# Nanobody designs against a DUF4426 domain-containing protein

The target is a DUF4426 domain-containing protein from Cytophagales, possibly a single domain of it.

Target sequence: MQIARQFLLAVLGGKYDDAYRMLAPEVKVSVSPVRFRAAAEPIYRQGQQRGAGIDLYRLGLRIGENDQVRWFYAFTFKSDSLVKAPQQLDVSFRDSAATGVLEFRMVPPAAESSPGSPR

Starting nanobody: QVQLVESGGGLVQAGDSLRLACAASGITLSTYDVGWFRQAPGKEREYIARIFDNGNTTYYADSVKGRYTISRDNAKNTAYLQMNSLKPEDTANYYCAATQIISRFPSRDLYEYWGQGTQVTVSS

Modelled complex:
Amino acid sequence: MQIARQFLLAVLGGKYDDAYRMLAPEVKVSVSPVRFRAAAEPIYRQGQQRGAGIDLYRLGLRIGENDQVRWFYAFTFKSDSLVKAPQQLDVSFRDSAATGVLEFRMVPPAAESSPGSPR
Amino acid sequence: QVQLVESGGGLVQAGDSLRLACAASGITLSTYDVGWFRQAPGKEREYIARIFDNGNTTYYADSVKGRYTISRDNAKNTAYLQMNSLKPEDTANYYCAATQIISRFPSRDLYEYWGQGTQVTVSS
Repeated sequence: MQIARQFLLAVLGGKYDDAYRMLAPEVKVSVSPVRFRAAAEPIYRQGQQRGAGIDLYRLGLRIGENDQVRWFYAFTFKSDSLVKAPQQLDVSFRDSAATGVLEFRMVPPAAESSPGSPR
Repeated sequence: QVQLVESGGGLVQAGDSLRLACAASGITLSTYDVGWFRQAPGKEREYIARIFDNGNTTYYADSVKGRYTISRDNAKNTAYLQMNSLKPEDTANYYCAATQIISRFPSRDLYEYWGQGTQVTVSS
């Protein structure tokens, strides 16, 4: 089982210590377990509302700002299989070996914007 | 109503220093990472610096490393960018941004809140 899937299942199951151990070492330098739990809790809550079942929707390579390469895995909830705008969960790594989590997030809905969004 | 307001920009000569400030209201900045970005006319926005919410971990782009220092003062709900040894190529609009998303990638799509920018112009 891929580390990305194992990480999300641990978060969705409330096993935050297991999930935290899957973070890359450089993330752990800057992110405490308390900060991690706070950032992971919204994903856990979505799993409580929707069920913890997830499917891999997409994986690949994204070239971002400053030519940074991001190897990502995108998941959706099984409960969203018929929904037009399913909730996407992304987990990203330095390379295709995918050994330590460098980023995770709920992807915001396209129709919603933050205050002060860039022009 | 979350606001980030940059200040401290202006016109300076090459070799000068400037200190930019990013004052936050509507959020408690101590639980956010702060990033600084810049955009020169006709160019894409460049991610130049980040300070993590722990106050000790930083990132700098190669173009500014050694010349710029990011810092934060959580008591004032403010972050700073000290810019030394300024060059004409540093001329840009400078933006601060804030996020709680955990990531090591230098990407603007991670940032939830953005300031309106402050202009820095460095004459030769």

The site spans a largely helical stretch, Glu26 to Ala39, and strands carrying Glu65, Arg70, Ser92 and Leu102 to Arg105. Numbering is sequential along each chain, and all mutations are in the nanobody. Every structure and outcome here is a computed prediction, untested by experiment.

## 1. I101P

I101P has a strongly negative predicted effect. Binder Ile101, in CDR3, rests against target Arg105, whereas the proline variant finds no reliable pose. Proline may constrain the backbone unsuitably.

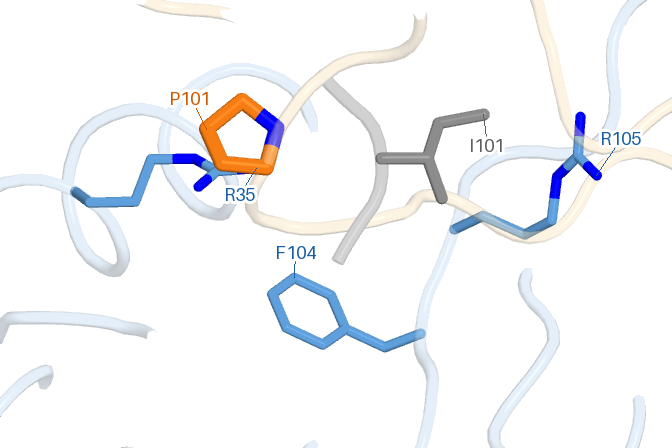
I101P overlaid on the earlier pose near target Arg35, Phe104 and Arg105, with the old side chain gray, the new orange and target residues blue. Each close-up shows one of several predicted models, with close polar atoms joined by dashes; the discussion ignores those that don't recur across predictions.

## 2. I102Y

For I102Y, the predicted effect is sharply negative. Binder Ile102 nestles among target Val31, Arg35, Phe36, Ala39 and Phe104, and hydrogen-bonds backbone to backbone with Phe104. No dependable complex emerges with tyrosine, probably too bulky for this largely hydrophobic pocket.

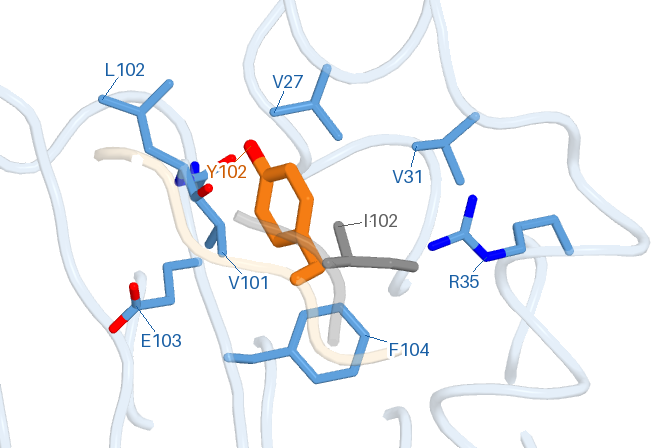
I102Y overlaid on the earlier pose near target Val31, Arg35 and Phe104.

## 3. T31I

T31I is predicted to be neutral. In CDR1, threonine has no steady target contact and isoleucine only grazes target Arg35, suggesting a peripheral position. The starting nanobody remains the current lead.

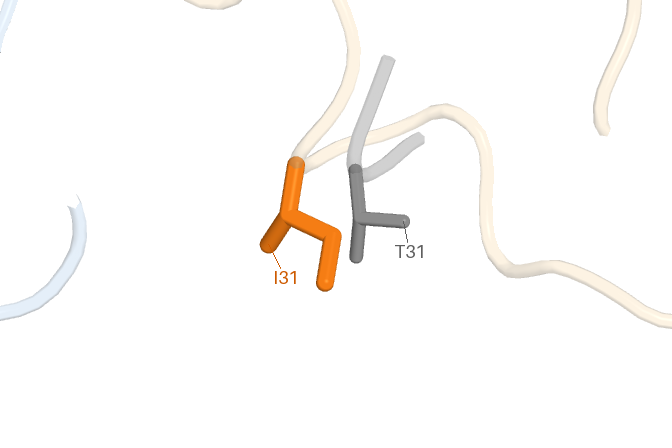
T31I, with no target residue close enough to draw.

## 4. T57I, I102E, S103D

Together, T57I, I102E and S103D have a heavily negative predicted effect, leaving the pose unresolved. In the current lead, CDR2 Thr57 touches target Ser30 and CDR3 Ser103 hydrogen-bonds to target Glu103. Glutamate could bury a charge in the pocket and aspartate could repel Glu103, but neither is tested alone.

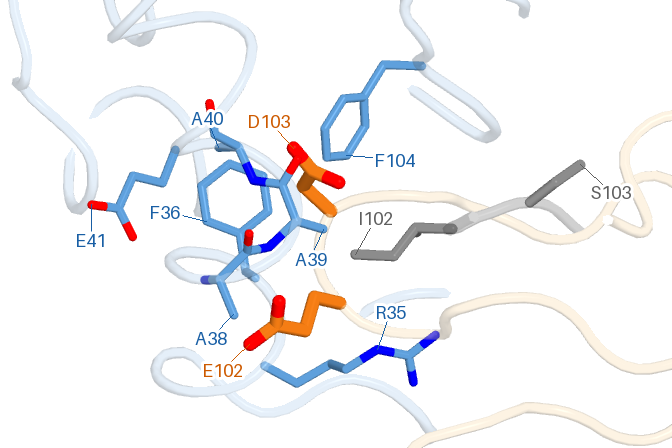
I102E and S103D overlaid on the earlier pose near target Phe36, Ala39 and Phe104.

## 5. F105M, L110V

The predicted effect of F105M with L110V is very negative. In CDR3, Phe105 covers target Arg70, Ser92, Leu102 and Glu103, while Leu110 meets target Glu103 and Arg105. The variant cannot be placed reliably, perhaps because it gives up both a flat ring and some reach.

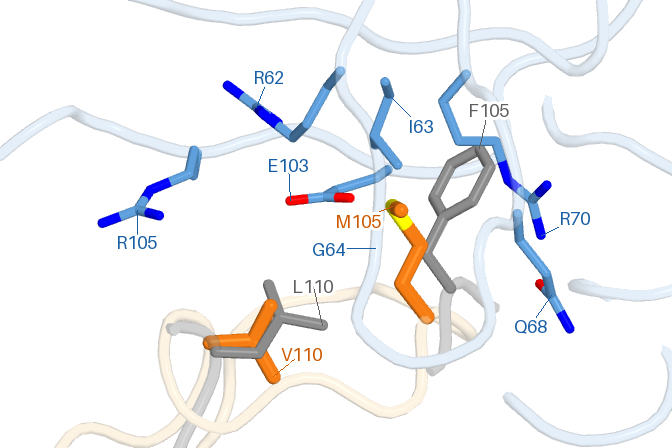
F105M and L110V near target Arg70, Glu103 and Arg105.

## 6. Q100L, R104M

Q100L and R104M bring a positive predicted effect. Binder Leu100 retains glutamine's backbone hydrogen bond to target Arg35. Met104 gives up arginine's hydrogen bonds to target Glu26 and Ser30, but still lies against Glu26, Val27 and Leu102 and keeps the backbone pairing with Leu102. Binder Thr57 gains a bond to Ser30.

An uncharged chain may suit this partly greasy patch, although either mutation could be responsible. Both enter the current lead.

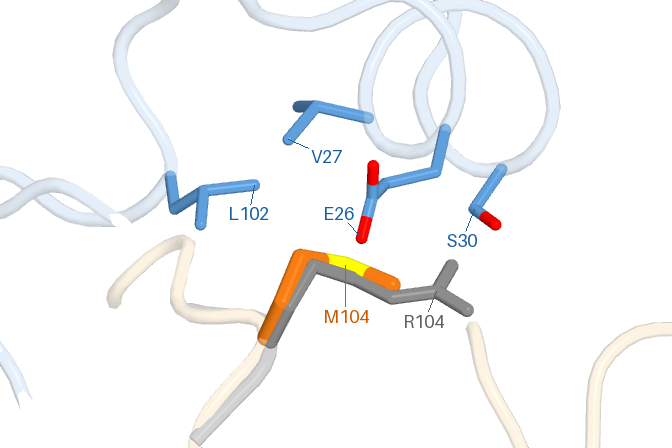
R104M near target Glu26, Val27, Ser30 and Leu102.

## 7. S107R

With S107R, the predicted effect is positive. In CDR3, Ser107 only skims target Glu65 and Arg70, whereas arginine lies along Arg70 and forms a salt bridge with target Glu103. Binder Phe105 also reaches target Phe93 and Arg94.

These gains apparently outweigh the like charges of target Arg70 and Arg105 nearby, and the loss of binder Arg108's salt bridge to Glu65. The mutation is kept.

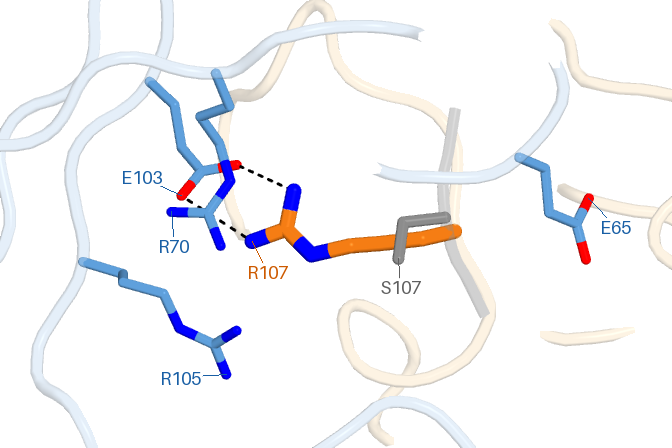
S107R amid target Glu65, Arg70, Glu103 and Arg105.

## 8. T31A, R108Y

Combining T31A and R108Y gives a neutral predicted effect. Alanine loses the backbone bond that binder Thr31 now makes to target Arg35. In CDR3, tyrosine meets Pro115 in the target's tail, where arginine only brushed Gly116. Both positions seem tolerant, and neither mutation is retained.

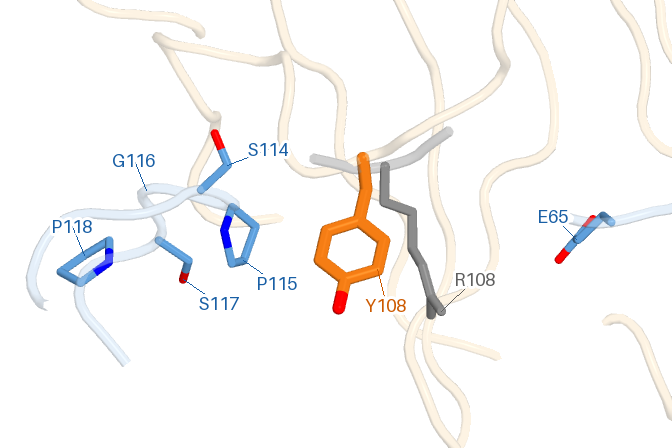
R108Y near target Glu65, Pro115 and Gly116.

## 9. S103Y, M104V

S103Y plus M104V is strongly negative in the prediction, with no trustworthy pose. Tyrosine may crowd target Glu103, which serine hydrogen-bonds, and valine may be too short to reach target Glu26 and Val27 as methionine does.

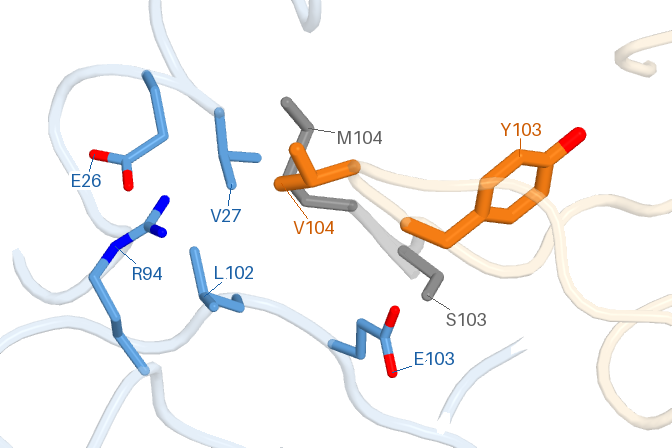
S103Y and M104V near target Glu26, Val27, Leu102 and Glu103.

## 10. T31I, I102V

A positive predicted effect follows T31I with I102V. Binder Ile31 trades a backbone bond to target Arg35 for light contact with Val34, Arg35 and Ala38. Val102 touches fewer residues than isoleucine but holds target Val31 and Phe104, including the backbone bond, and binder Leu100 gains contact with Ala38.

Since T31I alone was neutral earlier, valine is the likelier contributor, perhaps by seating the loop more comfortably. Both mutations carry forward.

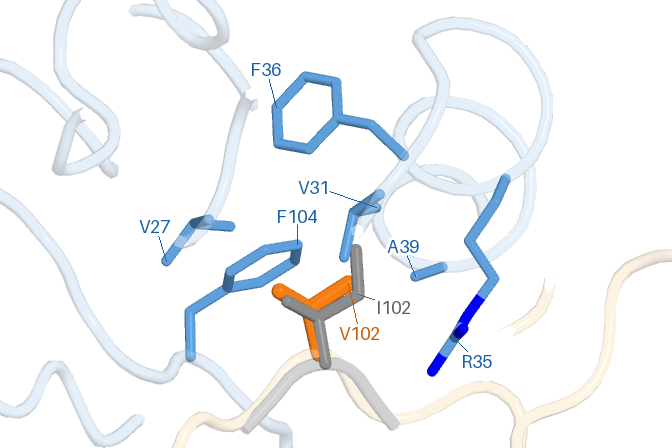
I102V among target Val31, Phe36, Ala39 and Phe104.

## 11. F105N

On its own, F105N has a large negative predicted effect. The binder's ring spans target Arg70, Ser92, Phe93, Leu102 and Glu103, but asparagine merely brushes Glu65 and Gln68. Binder Met104 also loses its backbone pairing with Leu102. The ring probably anchors this part of CDR3.

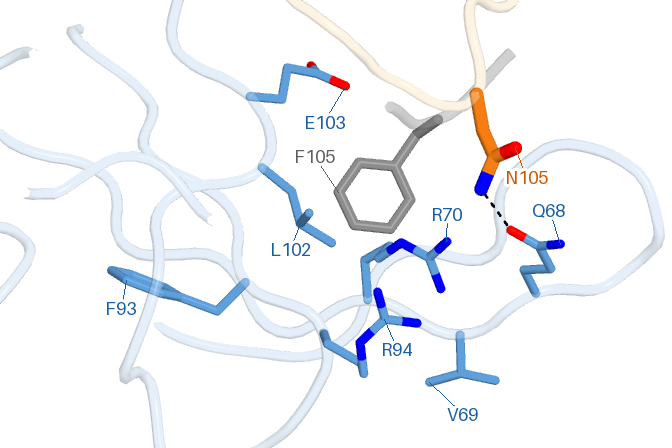
F105N near target Gln68, Arg70, Phe93 and Leu102.

## 12. Y32N, R107N, D109N

The predicted effect of Y32N, R107N and D109N is markedly negative. CDR1 position 32 grazes target Arg35 either way. Binder Asn107 loses the salt bridge to target Glu103, and Asn109 exchanges a backbone bond to target Arg105 for contact with Pro115. Removing both CDR3 charges may loosen the loop's hold on these charged strands.

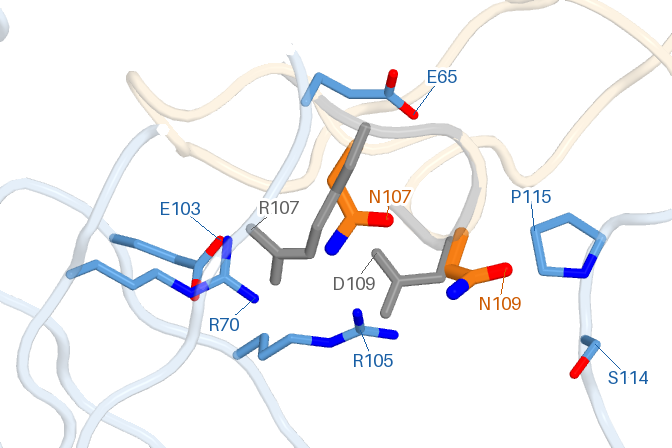
R107N and D109N near target Arg70, Glu103, Arg105 and Pro115.

## 13. N54F, R107A

N54F with R107A comes out neutral in the prediction. In CDR2, Asn54 touches target Ser30 and bonds to the Val29 backbone; phenylalanine spreads across Val29 to Ser32 and pairs with the Ser30 backbone. Ala107 gives up the Glu103 salt bridge and touches target Glu65. A gain may be offsetting a loss, and the current lead stands.

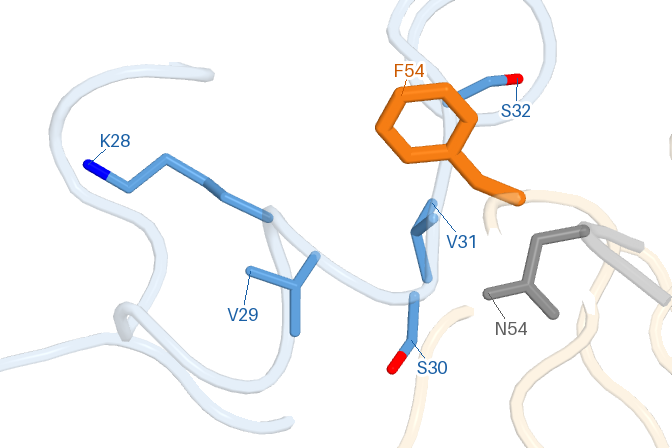
N54F along target Lys28 to Ser32.

## 14. F52L, I101F

For F52L and I101F, the predicted effect is deeply negative. CDR2 Phe52 contacts target Ser30 and Val31, while leucine hardly reaches Ser30. Binder Asp53 and Thr57 lose hydrogen bonds to target Ser32 and Ser30. Phe101 keeps isoleucine's contacts with target Arg35 and Arg105, so its own contacts do not explain the drop.

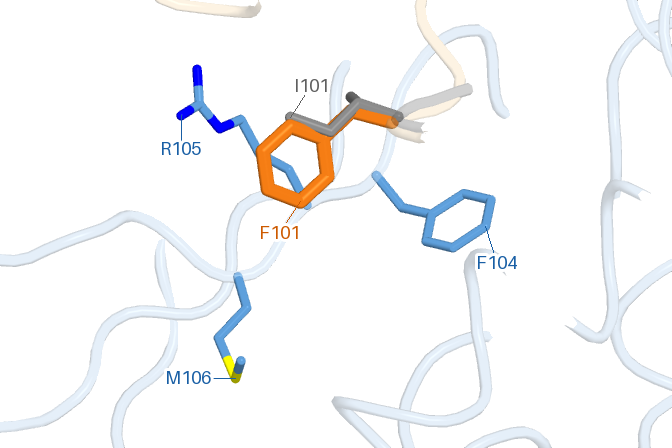
I101F beside target Phe104, Arg105 and Met106.

## 15. F52L, T57R, D109E

F52L, T57R and D109E together have a positive predicted effect. Binder Leu52 keeps contact with target Ser30 but loses Val31. Arg57 trades threonine's hydrogen bond to Ser30 for contact extending to Val29, and binder Asn54 gains backbone pairing with Ser30. Glu109 forms a salt bridge with target Arg105, plausibly through its extra length, where aspartate made only a backbone bond.

No single mutation can take the credit, though F52L seems unlikely to be the sole problem in design 14. All three join the current lead.

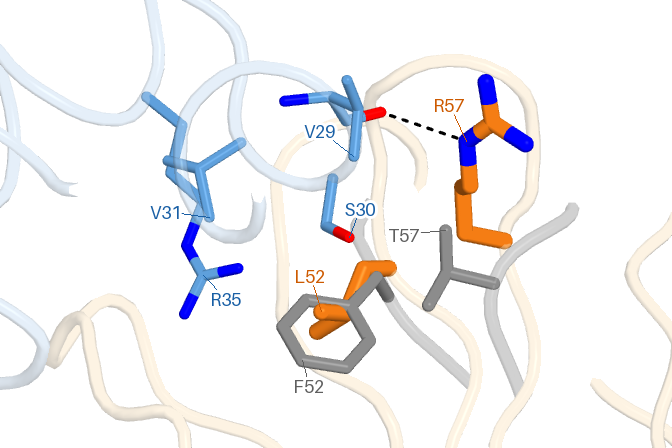
F52L and T57R near target Val29, Ser30 and Val31.

## 16. D33K, Y59F

D33K with Y59F produces a steeply negative predicted effect. In CDR1, lysine replaces aspartate's salt bridge to target Arg35 with a like charge. In CDR2, phenylalanine lacks a hydroxyl and loses the bond to target Ser30. Both changes plausibly hurt.

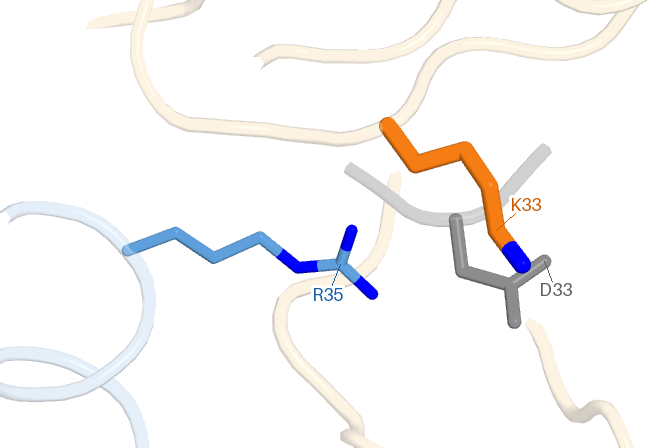
D33K beside target Arg35.

## 17. L100I, E109I

The prediction for L100I and E109I is strongly negative, and no convincing pose appears. Binder Leu100 contacts target Arg35 and Ala38, and isoleucine's earlier branching may fit poorly there. Ile109 cannot replace glutamate's salt bridge to target Arg105.

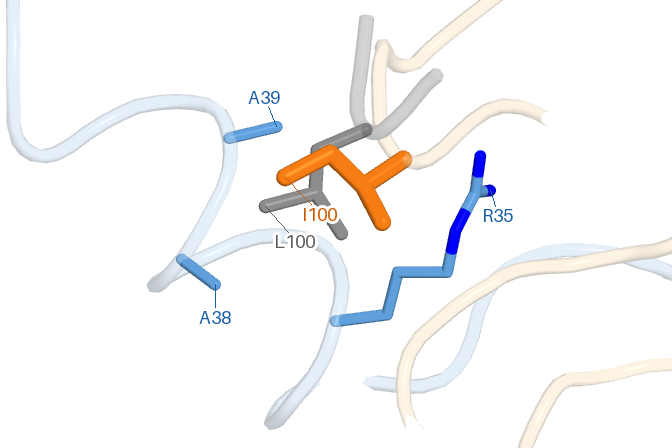
L100I near target Arg35, Ala38 and Ala39.

## 18. N54H, V102G

Pairing N54H with V102G has a severely negative predicted effect, and the binder's placement becomes uncertain. Histidine may disturb Asn54's contacts along target Lys28 to Ser32, though phenylalanine was accommodated earlier. Glycine is the stronger suspect, since it leaves no side chain against target Val31 and Phe104.

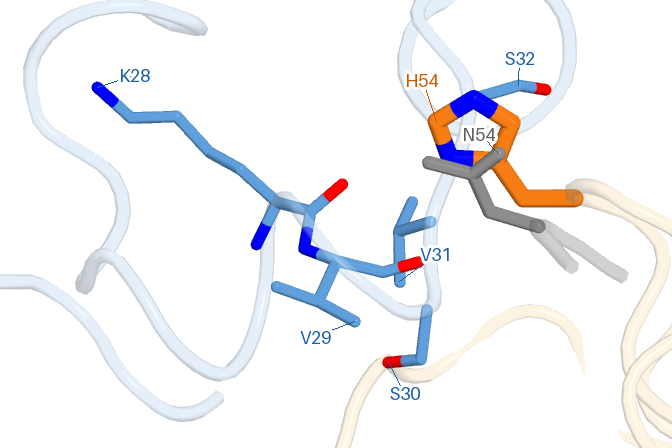
N54H along target Lys28 to Ser32.

## What this target wants from a binder

The best overall is design 15, with a confidently modelled interface predicted to be far better than the starting one. It carries T31I, F52L, T57R, Q100L, I102V, R104M, S107R and D109E.

Final nanobody: QVQLVESGGGLVQAGDSLRLACAASGITLSIYDVGWFRQAPGKEREYIARILDNGNRTYYADSVKGRYTISRDNAKNTAYLQMNSLKPEDTANYYCAATLIVSMFPRRELYEYWGQGTQVTVSS

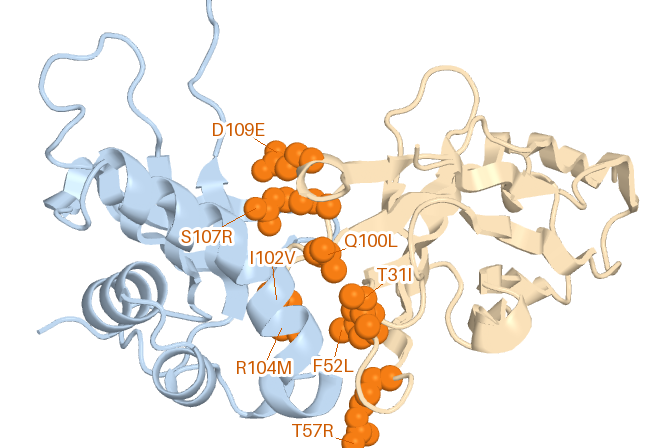
The final complex, with the target pale blue, the binder pale orange and mutated side chains as orange spheres.

The predictions favor a CDR3 whose residues 102 and 104 pair with the backbone of target Phe104 and Leu102. Binder position 102 suits a compact aliphatic side chain such as valine, 103 a small hydrogen-bonding serine, 104 a long chain such as methionine, and 105 a phenylalanine ring. Leu100 and Ile101 flank this core.

Around it, the favored design matches charges: binder Asp33 and Asp53 with target Arg35, Glu109 with target Arg105, and Arg107 with target Glu103. CDR2 follows target Lys28 to Ser32 through Asn54, Arg57 and Tyr59, while binder positions 31 and 108 look permissive.

The predictions argue most directly against proline at binder position 101, tyrosine at 102 and asparagine at 105. Evidence from combined mutations also discourages glycine or a charge at 102, larger residues at 103, and a positive charge facing target Arg35.